The target was a MerR family transcriptional regulator from Streptococcus.

Target sequence: MSEKYSTGDLAKEAGVTVRTVQYYDKRGILSPSELSEGGRRVYSIADLEKLRQIIYLRDLDFSIPNL

Starting nanobody binder, numbered sequentially rather than by an antibody scheme: QVQLQESGGGLVQAGGSLRLSCAASGNISRGYVMGWYRQAPGKERELVASILSNGLTNYADSVKGRFTISRDNAKNTVYLQMNSLKPEDTAVYYCAAIRLLRGAEIDPDGDDYDYWGQGTQVTVSS

Predicted structure:
């Protein structure tokens, strides 16, 4: 798996906003596989698979009130 | 509301092991990630490890291969097994429950969706 995604590409592929991806990175929930020479986040296909699992869990909880 | 209580910290010699526990007082929904963060004196708080309700984990590079996060959903408890401890691991360790938000869900009323424990001290002597 050598496909690489920018933050924007990852968000588009997963059907979420860039803001969502940035939030998960900031919180240590989903970390990029590497940083480019310019310091941009670079995500792998494995990161996309992780993000899809995160979204699934998030959306299951969305129909449930606060804890 | 949820309250988080850490335990298991203490003093240990380099190369030793500790197991931290974090018990939650209420149900943590599947839309939360549980994690351990640490803060050493004069440094910023940093991620150590996180775990989703389905068991998917994330680790800081500095602890990979030495620390293992796990959870027992029936006991509402998250564990951090810390092996091969180094003096650099000395810090206050905090348990946290962080809500998996959509980007537009920030509440303008200022509600805090995150829950944090009070921290437990881990000291690794050489």
């Amino acid at each position: 798996m050598s496909e690489k995604y920018s933050t924007g590409d990852l968000a588009k592929e997963a059907g979420v906003t860039v803001r969502t991806v940035q939030y998960y990175d900031k919180r240590g929930i989903l970390s990029p596989s590497e940083l480019s020479e310019g310091g941009r986040r670079v995500y792998s296909i494995a990161d996309l698979e992780k993000l899809r699992q995160i979204i699934y869990l998030r959306d299951l909880d969305f129909s449930i009130p606060n804890l | 509301q949820v309250q988080l209580q850490e335990s298991g910290g203490g003093l240990v010699q380099a190369g030793g092991s500790l197991r931290l526990s974090c018990a939650a007082s209420g149900n943590i929904s599947r839309g939360y990630v549980m994690g351990w963060y640490r803060q050493a004196p004069g440094k910023e708080r940093e991620l150590v490890a996180s775990i989703l309700s389905n068991g998917l984990t994330n680790y800081a590079d500095s602890v990979k291969g030495r620390f293992t996060i796990s959870r027992d959903n029936a006991k509402n408890t998250v564990y951090l097994q810390m092996n091969s401890l180094k003096p650099e691991d000395t810090a206050v360790y905090y348990c946290a429950a962080i809500r998996l938000l959509r980007g537009a869900e920030i509440d303008p009323d200022g509600d805090d969706y995150d829950y944090w424990g009070q921290g437990t001290q881990v000291t690794v002597s050489s």

All structures and binding changes described here were computed predictions, not measurements.

## Design 1: Glu105

The starting binder served as the reference, the best design so far, on which each replacement was made. In CDR3, p.Glu105Asn replaced a glutamate that only grazed target Phe62. The binder with this replacement was predicted to roughly match the reference, and the change was not kept. Asn105 just brushed target Leu67, so this position probably contributed little in that pose.

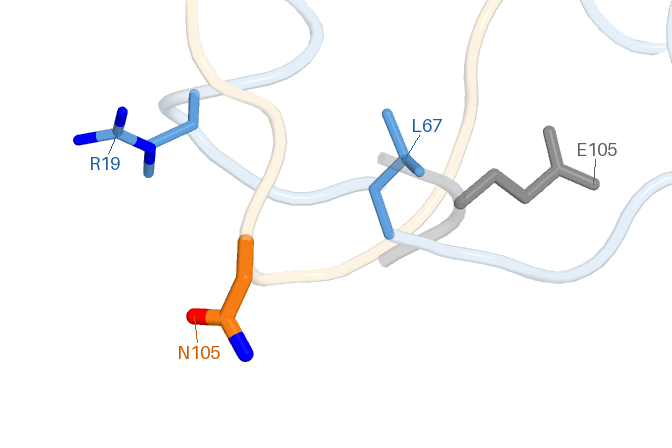
The p.Glu105Asn site, with the old binder laid onto the new pose, shows the old side chain in gray, the new one in orange, and target Arg19 and Leu67 in blue. These views use one predicted model apiece and draw its polar contacts as dashes; only those that persist from model to model count as bonds in the text.

## Design 2: Leu100 and Leu101

The pair p.Leu100Ser/p.Leu101Ile altered adjacent CDR3 leucines. Leu100 had rested against target Ile29, Ile54 and Arg58, while Leu101 lay on target Tyr23 and hydrogen-bonded through its backbone to target Tyr24. The altered binder was expected to grip more loosely than the reference and was dropped. It could not be placed reliably. Small, polar serine may have left a hydrophobic patch uncovered, although branching close to the backbone at Ile101 could also have interfered.

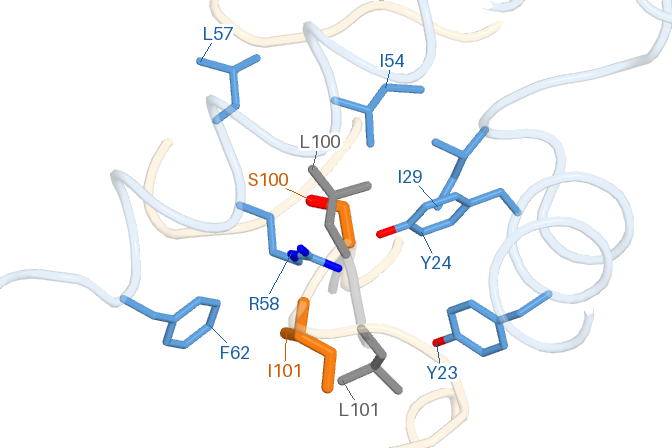
Replacements p.Leu100Ser/p.Leu101Ile are shown with target Tyr23, Tyr24, Ile29, Ile54 and Arg58.

## Design 3: Arg102

In CDR3, p.Arg102Pro removed an arginine that formed a salt bridge with target Asp59 and leaned on target Phe62 and the like-charged Arg58. The model expected binding to fall, so the reference stood. No dependable pose emerged. Proline may have cost both the reach of a long side chain and the backbone freedom the loop needed.

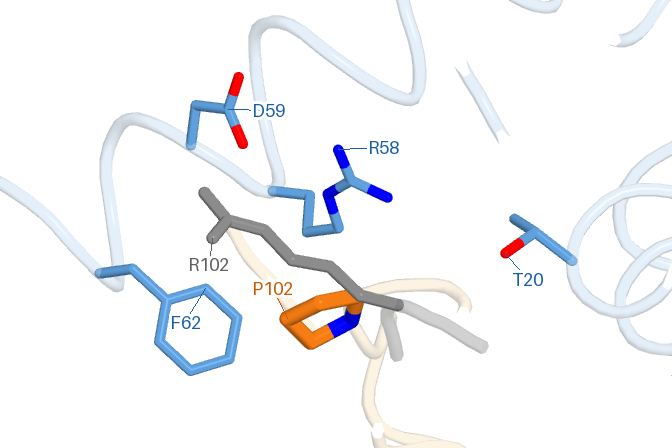
The p.Arg102Pro site is shown with target Thr20, Arg58, Asp59 and Phe62.

## Design 4: Gly31 and Asn58

The pair p.Gly31His/p.Asn58Leu involved two loops. Gly31 in CDR1 had skimmed target Leu57, Arg58 and Asp61, and Asn58 in CDR2 had hydrogen-bonded to target Ser31 and the backbone of target Gly28. The change decreased predicted affinity and was discarded. The new contacts were uncertain. A leucine side chain cannot form those hydrogen bonds, and histidine needs more room than glycine, so either could have been responsible.

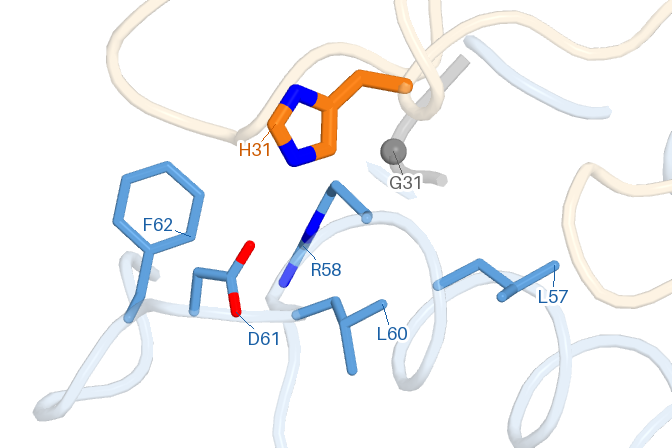
Replacement p.Gly31His appears with target Leu57, Arg58 and Asp61.

## Design 5: Leu52 and Tyr113

Under p.Leu52Phe/p.Tyr113Thr, the binder lost a CDR2 leucine nestled against target Ile54 and Leu57, and a CDR3 tyrosine with no persistent target contact. Modelled binding was impaired, and neither replacement was retained. The complex was too uncertain to read. A rigid ring may have fitted the target helix poorly, or Tyr113 may have helped to shape CDR3.

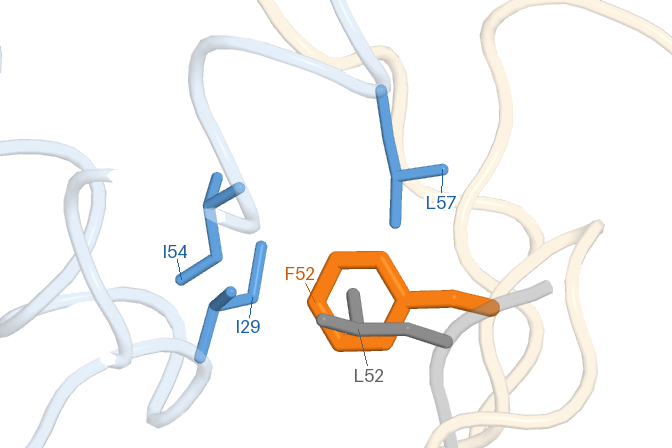
Replacement p.Leu52Phe is drawn with target Ile29, Ile54 and Leu57.

## Design 6: Asn54 and Leu100

Next came p.Asn54Leu/p.Leu100Ile. Asn54 in CDR2 had hydrogen-bonded to target Gln53 and touched target Leu57, while Leu100 in CDR3 covered target Ile29, Ile54 and Arg58. This binder was predicted to underperform the reference and was set aside. It had no trustworthy pose. A lost hydrogen bond or the different branching of isoleucine could have mattered, and this design could not separate them.

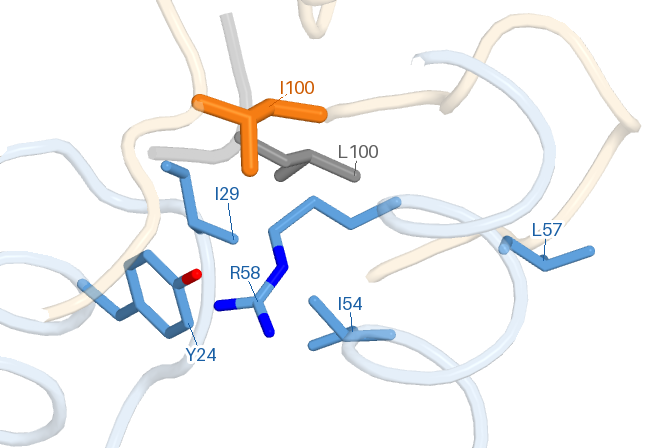
The p.Leu100Ile site appears with target Tyr24, Ile29, Ile54, Leu57 and Arg58.

## Design 7: Gly31 and Asn58

The pair p.Gly31Leu/p.Asn58Lys again replaced the CDR1 glycine near target Leu57, Arg58 and Asp61, and the CDR2 asparagine bonded to target Gly28 and Ser31. Once it was made, the computed grip was looser than that of the reference, which stayed. The binder's placement was unresolved. Both designs at these positions fitted a need for a short polar residue at 58, a small one at 31, or both.

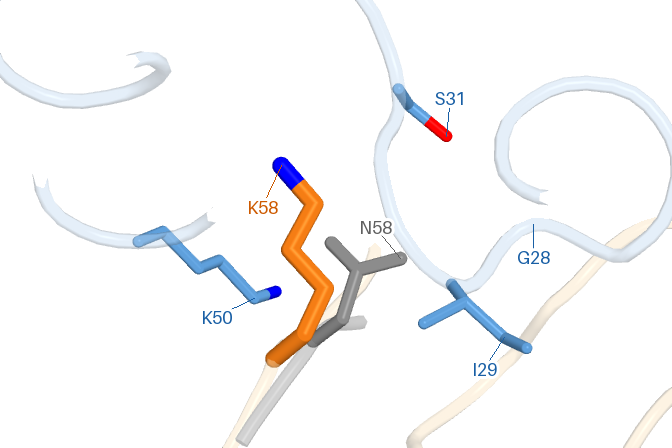
Replacement p.Asn58Lys is shown with target Gly28, Ile29, Ser31 and Lys50.

## Design 8: Ile28 and Arg102

The pair p.Ile28Phe/p.Arg102Met changed a CDR1 residue without lasting target contact and the CDR3 arginine that met target Arg58, Asp59 and Phe62. The model expected binding to hold, and the reference was unchanged. Phe28 found no regular partner, while Met102 settled against target Val16, Thr20 and Arg58. Binder Glu105 gained a salt bridge to target Arg58, and binder Ile106 reached target Thr20. These contacts and relief of charge repulsion may have offset the lost bridge to Asp59. Proline's effect in design 3 therefore probably went beyond loss of charge.

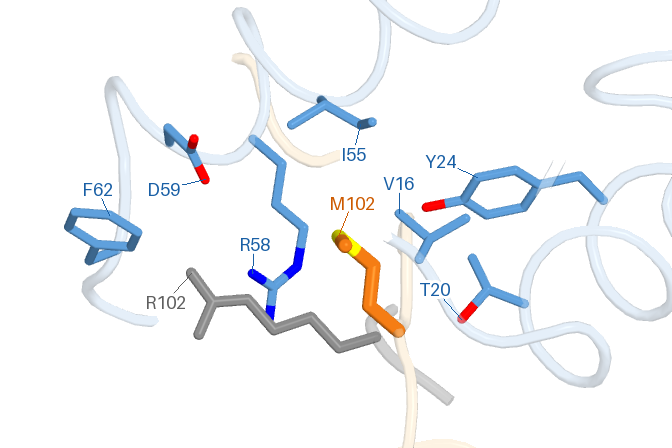
Replacement p.Arg102Met appears with target Val16, Thr20, Arg58, Asp59 and Phe62.

## Design 9: Leu56 and Leu100

The pair p.Leu56Arg/p.Leu100Tyr replaced a CDR2 leucine lying along target Lys50 and Gln53, and the CDR3 leucine over target Ile29, Ile54 and Arg58. It sharply decreased predicted affinity and was rejected. No contacts could be assigned with confidence. Arginine may have been repelled by target Lys50, or the tyrosine hydroxyl may have been buried without a partner.

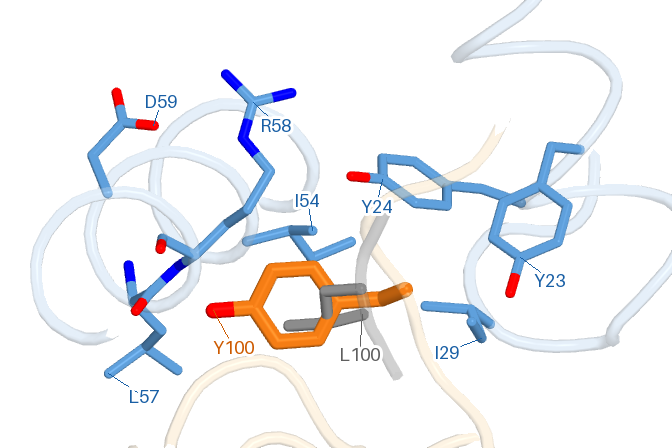
The variant carrying p.Leu100Tyr is laid onto the earlier design's pose, near target Tyr24, Ile29, Ile54 and Arg58.

## Design 10: Ser29

In CDR1, p.Ser29Pro removed a serine hydrogen-bonded to target Asp61. Predicted binding was preserved, and the reference kept its serine. Pro29 rested against Asp61 instead, which suggested that this hydrogen bond was dispensable.

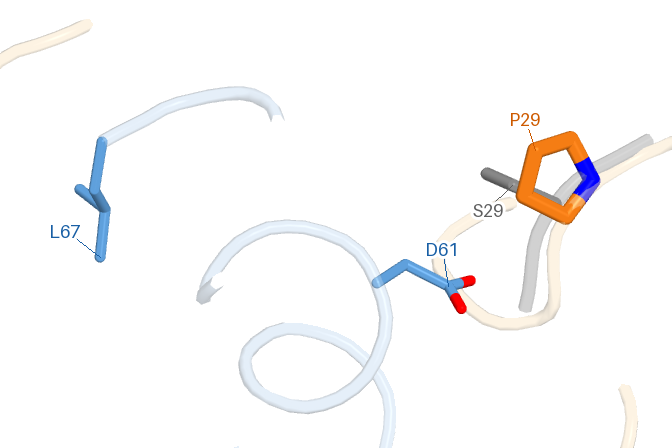
The p.Ser29Pro site is drawn with target Asp61 and Leu67.

## Design 11: Asn54

Here p.Asn54Leu was made alone, at the CDR2 residue that bonded to target Gln53 and touched target Leu57. The binder underperformed the reference in the prediction and was not kept. Although its pose was unclear, a small polar amide seemed to suit this spot better than leucine. This replacement could thus have explained design 6, leaving the effect of p.Leu100Ile unknown.

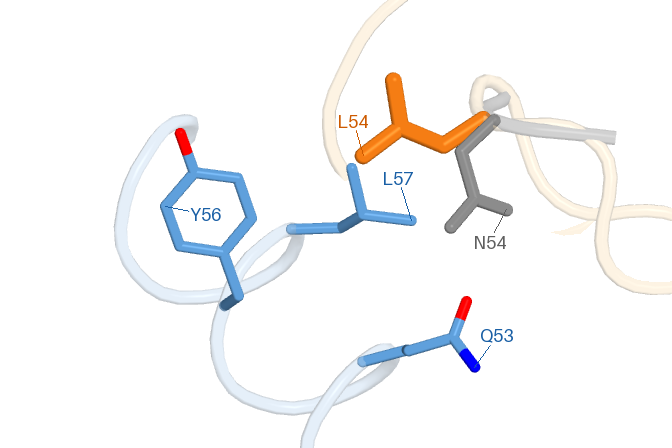
The p.Asn54Leu variant is overlaid on the earlier design's pose, with target Gln53, Tyr56 and Leu57.

## Design 12: Ile98 and Leu100

In CDR3, p.Ile98Gln/p.Leu100Trp replaced the isoleucine against target Arg27 and the leucine against target Ile29, Ile54 and Arg58. The binder was expected to grip about as tightly as the reference, which remained in place.

Gln98 still touched target Arg27, and Trp100 kept leucine's partners while adding target Tyr24 and Leu57. The pose shifted: binder Arg30 gained a salt bridge to target Asp61, and binder Leu52 and Leu56 reached target Ile29 and Ile54, respectively. However, binder Tyr37 and Asn54 lost their hydrogen bonds to target Arg27 and Gln53, and binder Leu101 no longer lay on target Tyr23. Gains and losses apparently cancelled.

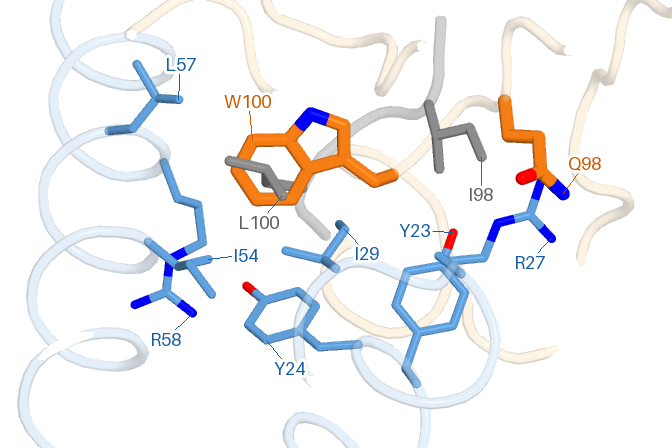
Replacements p.Ile98Gln/p.Leu100Trp are shown with target Tyr24, Arg27, Ile29, Ile54, Leu57 and Arg58.

## Design 13: Ile28 and Gly103

The pair p.Ile28Val/p.Gly103Glu changed the unengaged CDR1 isoleucine and a CDR3 glycine whose backbone hydrogen-bonded to target Arg19 and Thr20. The model expected binding to stay about level, and neither replacement was adopted. Val28 remained unengaged. Glu103 formed a salt bridge with target Arg19 and hydrogen bonds with target Thr17 and Thr20. The backbones of binder Arg30 and Gly31 also bonded to target Asp61. These added contacts did not explain the flat result, though stripping water from charged groups can cost as much as pairing them returns.

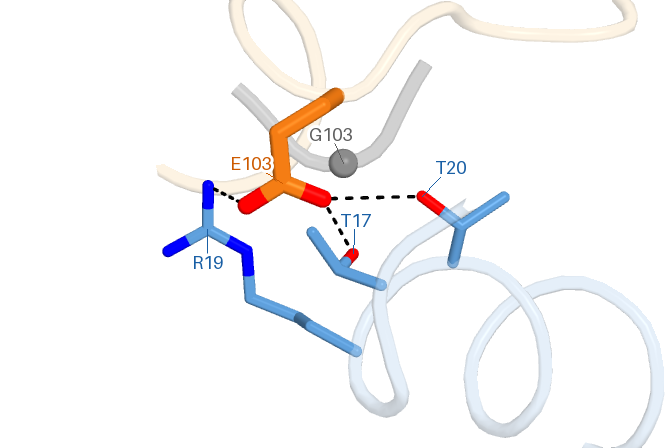
Replacement p.Gly103Glu appears with target Thr17, Arg19 and Thr20.

## Design 14: Arg30 and Gly103

The pair p.Arg30Ser/p.Gly103Ala replaced a CDR1 arginine that only brushed target Leu57, Leu60, Asp61 and Ile64, and the CDR3 glycine bonded to target Arg19 and Thr20. It increased predicted affinity, and this design became the reference. Ser30 sat against target Leu57 and hydrogen-bonded to its backbone. Ala103 touched target Thr17 and kept the backbone bond to Thr20. A short, well-placed serine plausibly served better than a long, mobile arginine, but neither replacement was tested alone.

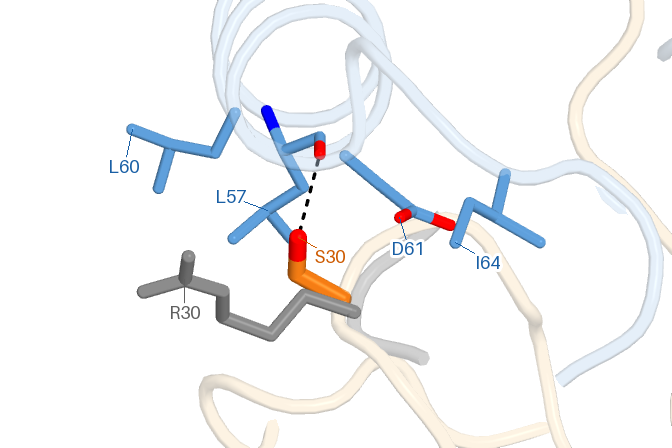
The p.Arg30Ser site is shown with target Leu57, Leu60, Asp61 and Ile64.

## Design 15: Val33

In CDR1, p.Val33Ala shortened a side chain resting on target Ile29. Modelled binding was improved, and the replacement joined the reference. Ala33 still touched Ile29, which binder Ile98 now reached too, and binder Leu100 gained contact with target Tyr24. Trimming the valine probably let its neighbours settle closer to the hydrophobic patch.

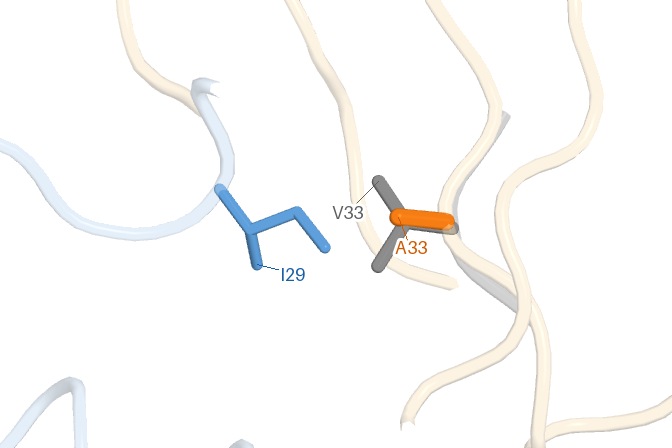
Replacement p.Val33Ala is drawn with target Ile29.

## Design 16: Ala103 and Glu105

In CDR3, p.Ala103Gly/p.Glu105Asn replaced an alanine lying on target Thr17 and a glutamate with no stable target contact. This binder was predicted to outbind the reference by a wide margin and took its place.

The Gly103 backbone hydrogen-bonded to target Thr17 and Thr20. Asn105 lay against target Leu67, their backbones joined by a hydrogen bond. Binder Arg99 gained hydrogen bonds to target Ser63 and contact with target Ile64, while binder Arg102 left target Phe62. Since p.Glu105Asn alone had been neutral in design 1, context seemed to matter: glycine's flexibility and the intervening replacements may have let CDR3 engage the target's C-terminal stretch. The share of each replacement remained unknown.

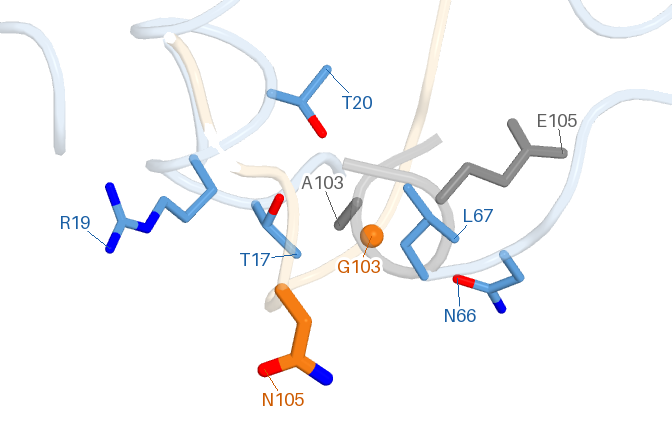
Replacements p.Ala103Gly/p.Glu105Asn appear with target Thr17, Arg19, Thr20, Asn66 and Leu67.

## What the predictions favored

Design 16 was the best overall, with a confidently modelled interface and far stronger predicted binding than the start. It carried p.Arg30Ser/p.Val33Ala/p.Glu105Asn, position 103 having returned to glycine.

Final binder: QVQLQESGGGLVQAGGSLRLSCAASGNISSGYAMGWYRQAPGKERELVASILSNGLTNYADSVKGRFTISRDNAKNTVYLQMNSLKPEDTAVYYCAAIRLLRGANIDPDGDDYDYWGQGTQVTVSS

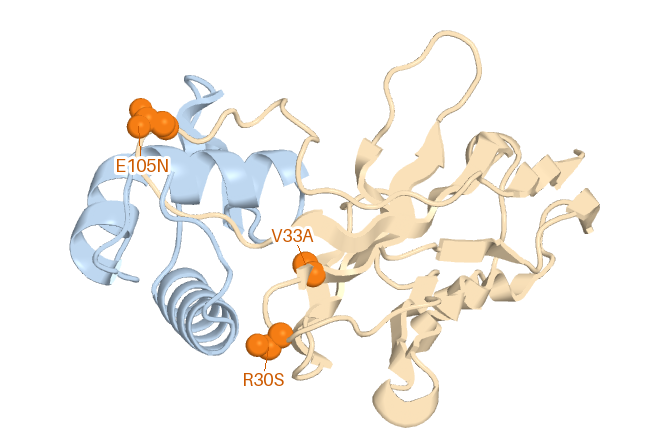
The whole final complex shows the target in pale blue and the binder in pale orange, with side chains that differ from the start as orange spheres.

The predictions favored hydrophobic cover for target Tyr23, Tyr24, Ile29, Ile54 and Leu57, supplied by binder Leu52, Ile98, Leu100 and Leu101 beside a small Ala33. Around this core they favored short polar side chains: binder Asn54 facing target Gln53 and, on evidence from paired replacements only, binder Ser30 at target Leu57 and binder Asn58 at target Gly28 and Ser31.

In the favored CDR3, Gly103 presented its backbone to target Thr17 and Thr20, while Arg102, Ala104 and Asn105 paired backbones with target Leu67. Binder Asp109 and Asp114 offered negative charge to target Lys26 and Arg27.

The clearest things to avoid in the binder were leucine at 54 and proline at 102. Paired replacements also cautioned against serine or tyrosine at 100, isoleucine at 101, arginine at 56, phenylalanine at 52 together with threonine at 113, and bulk at 31 combined with loss of Asn58. Larger side chains sometimes added contacts without raising predicted affinity, whereas every replacement that survived made a side chain smaller.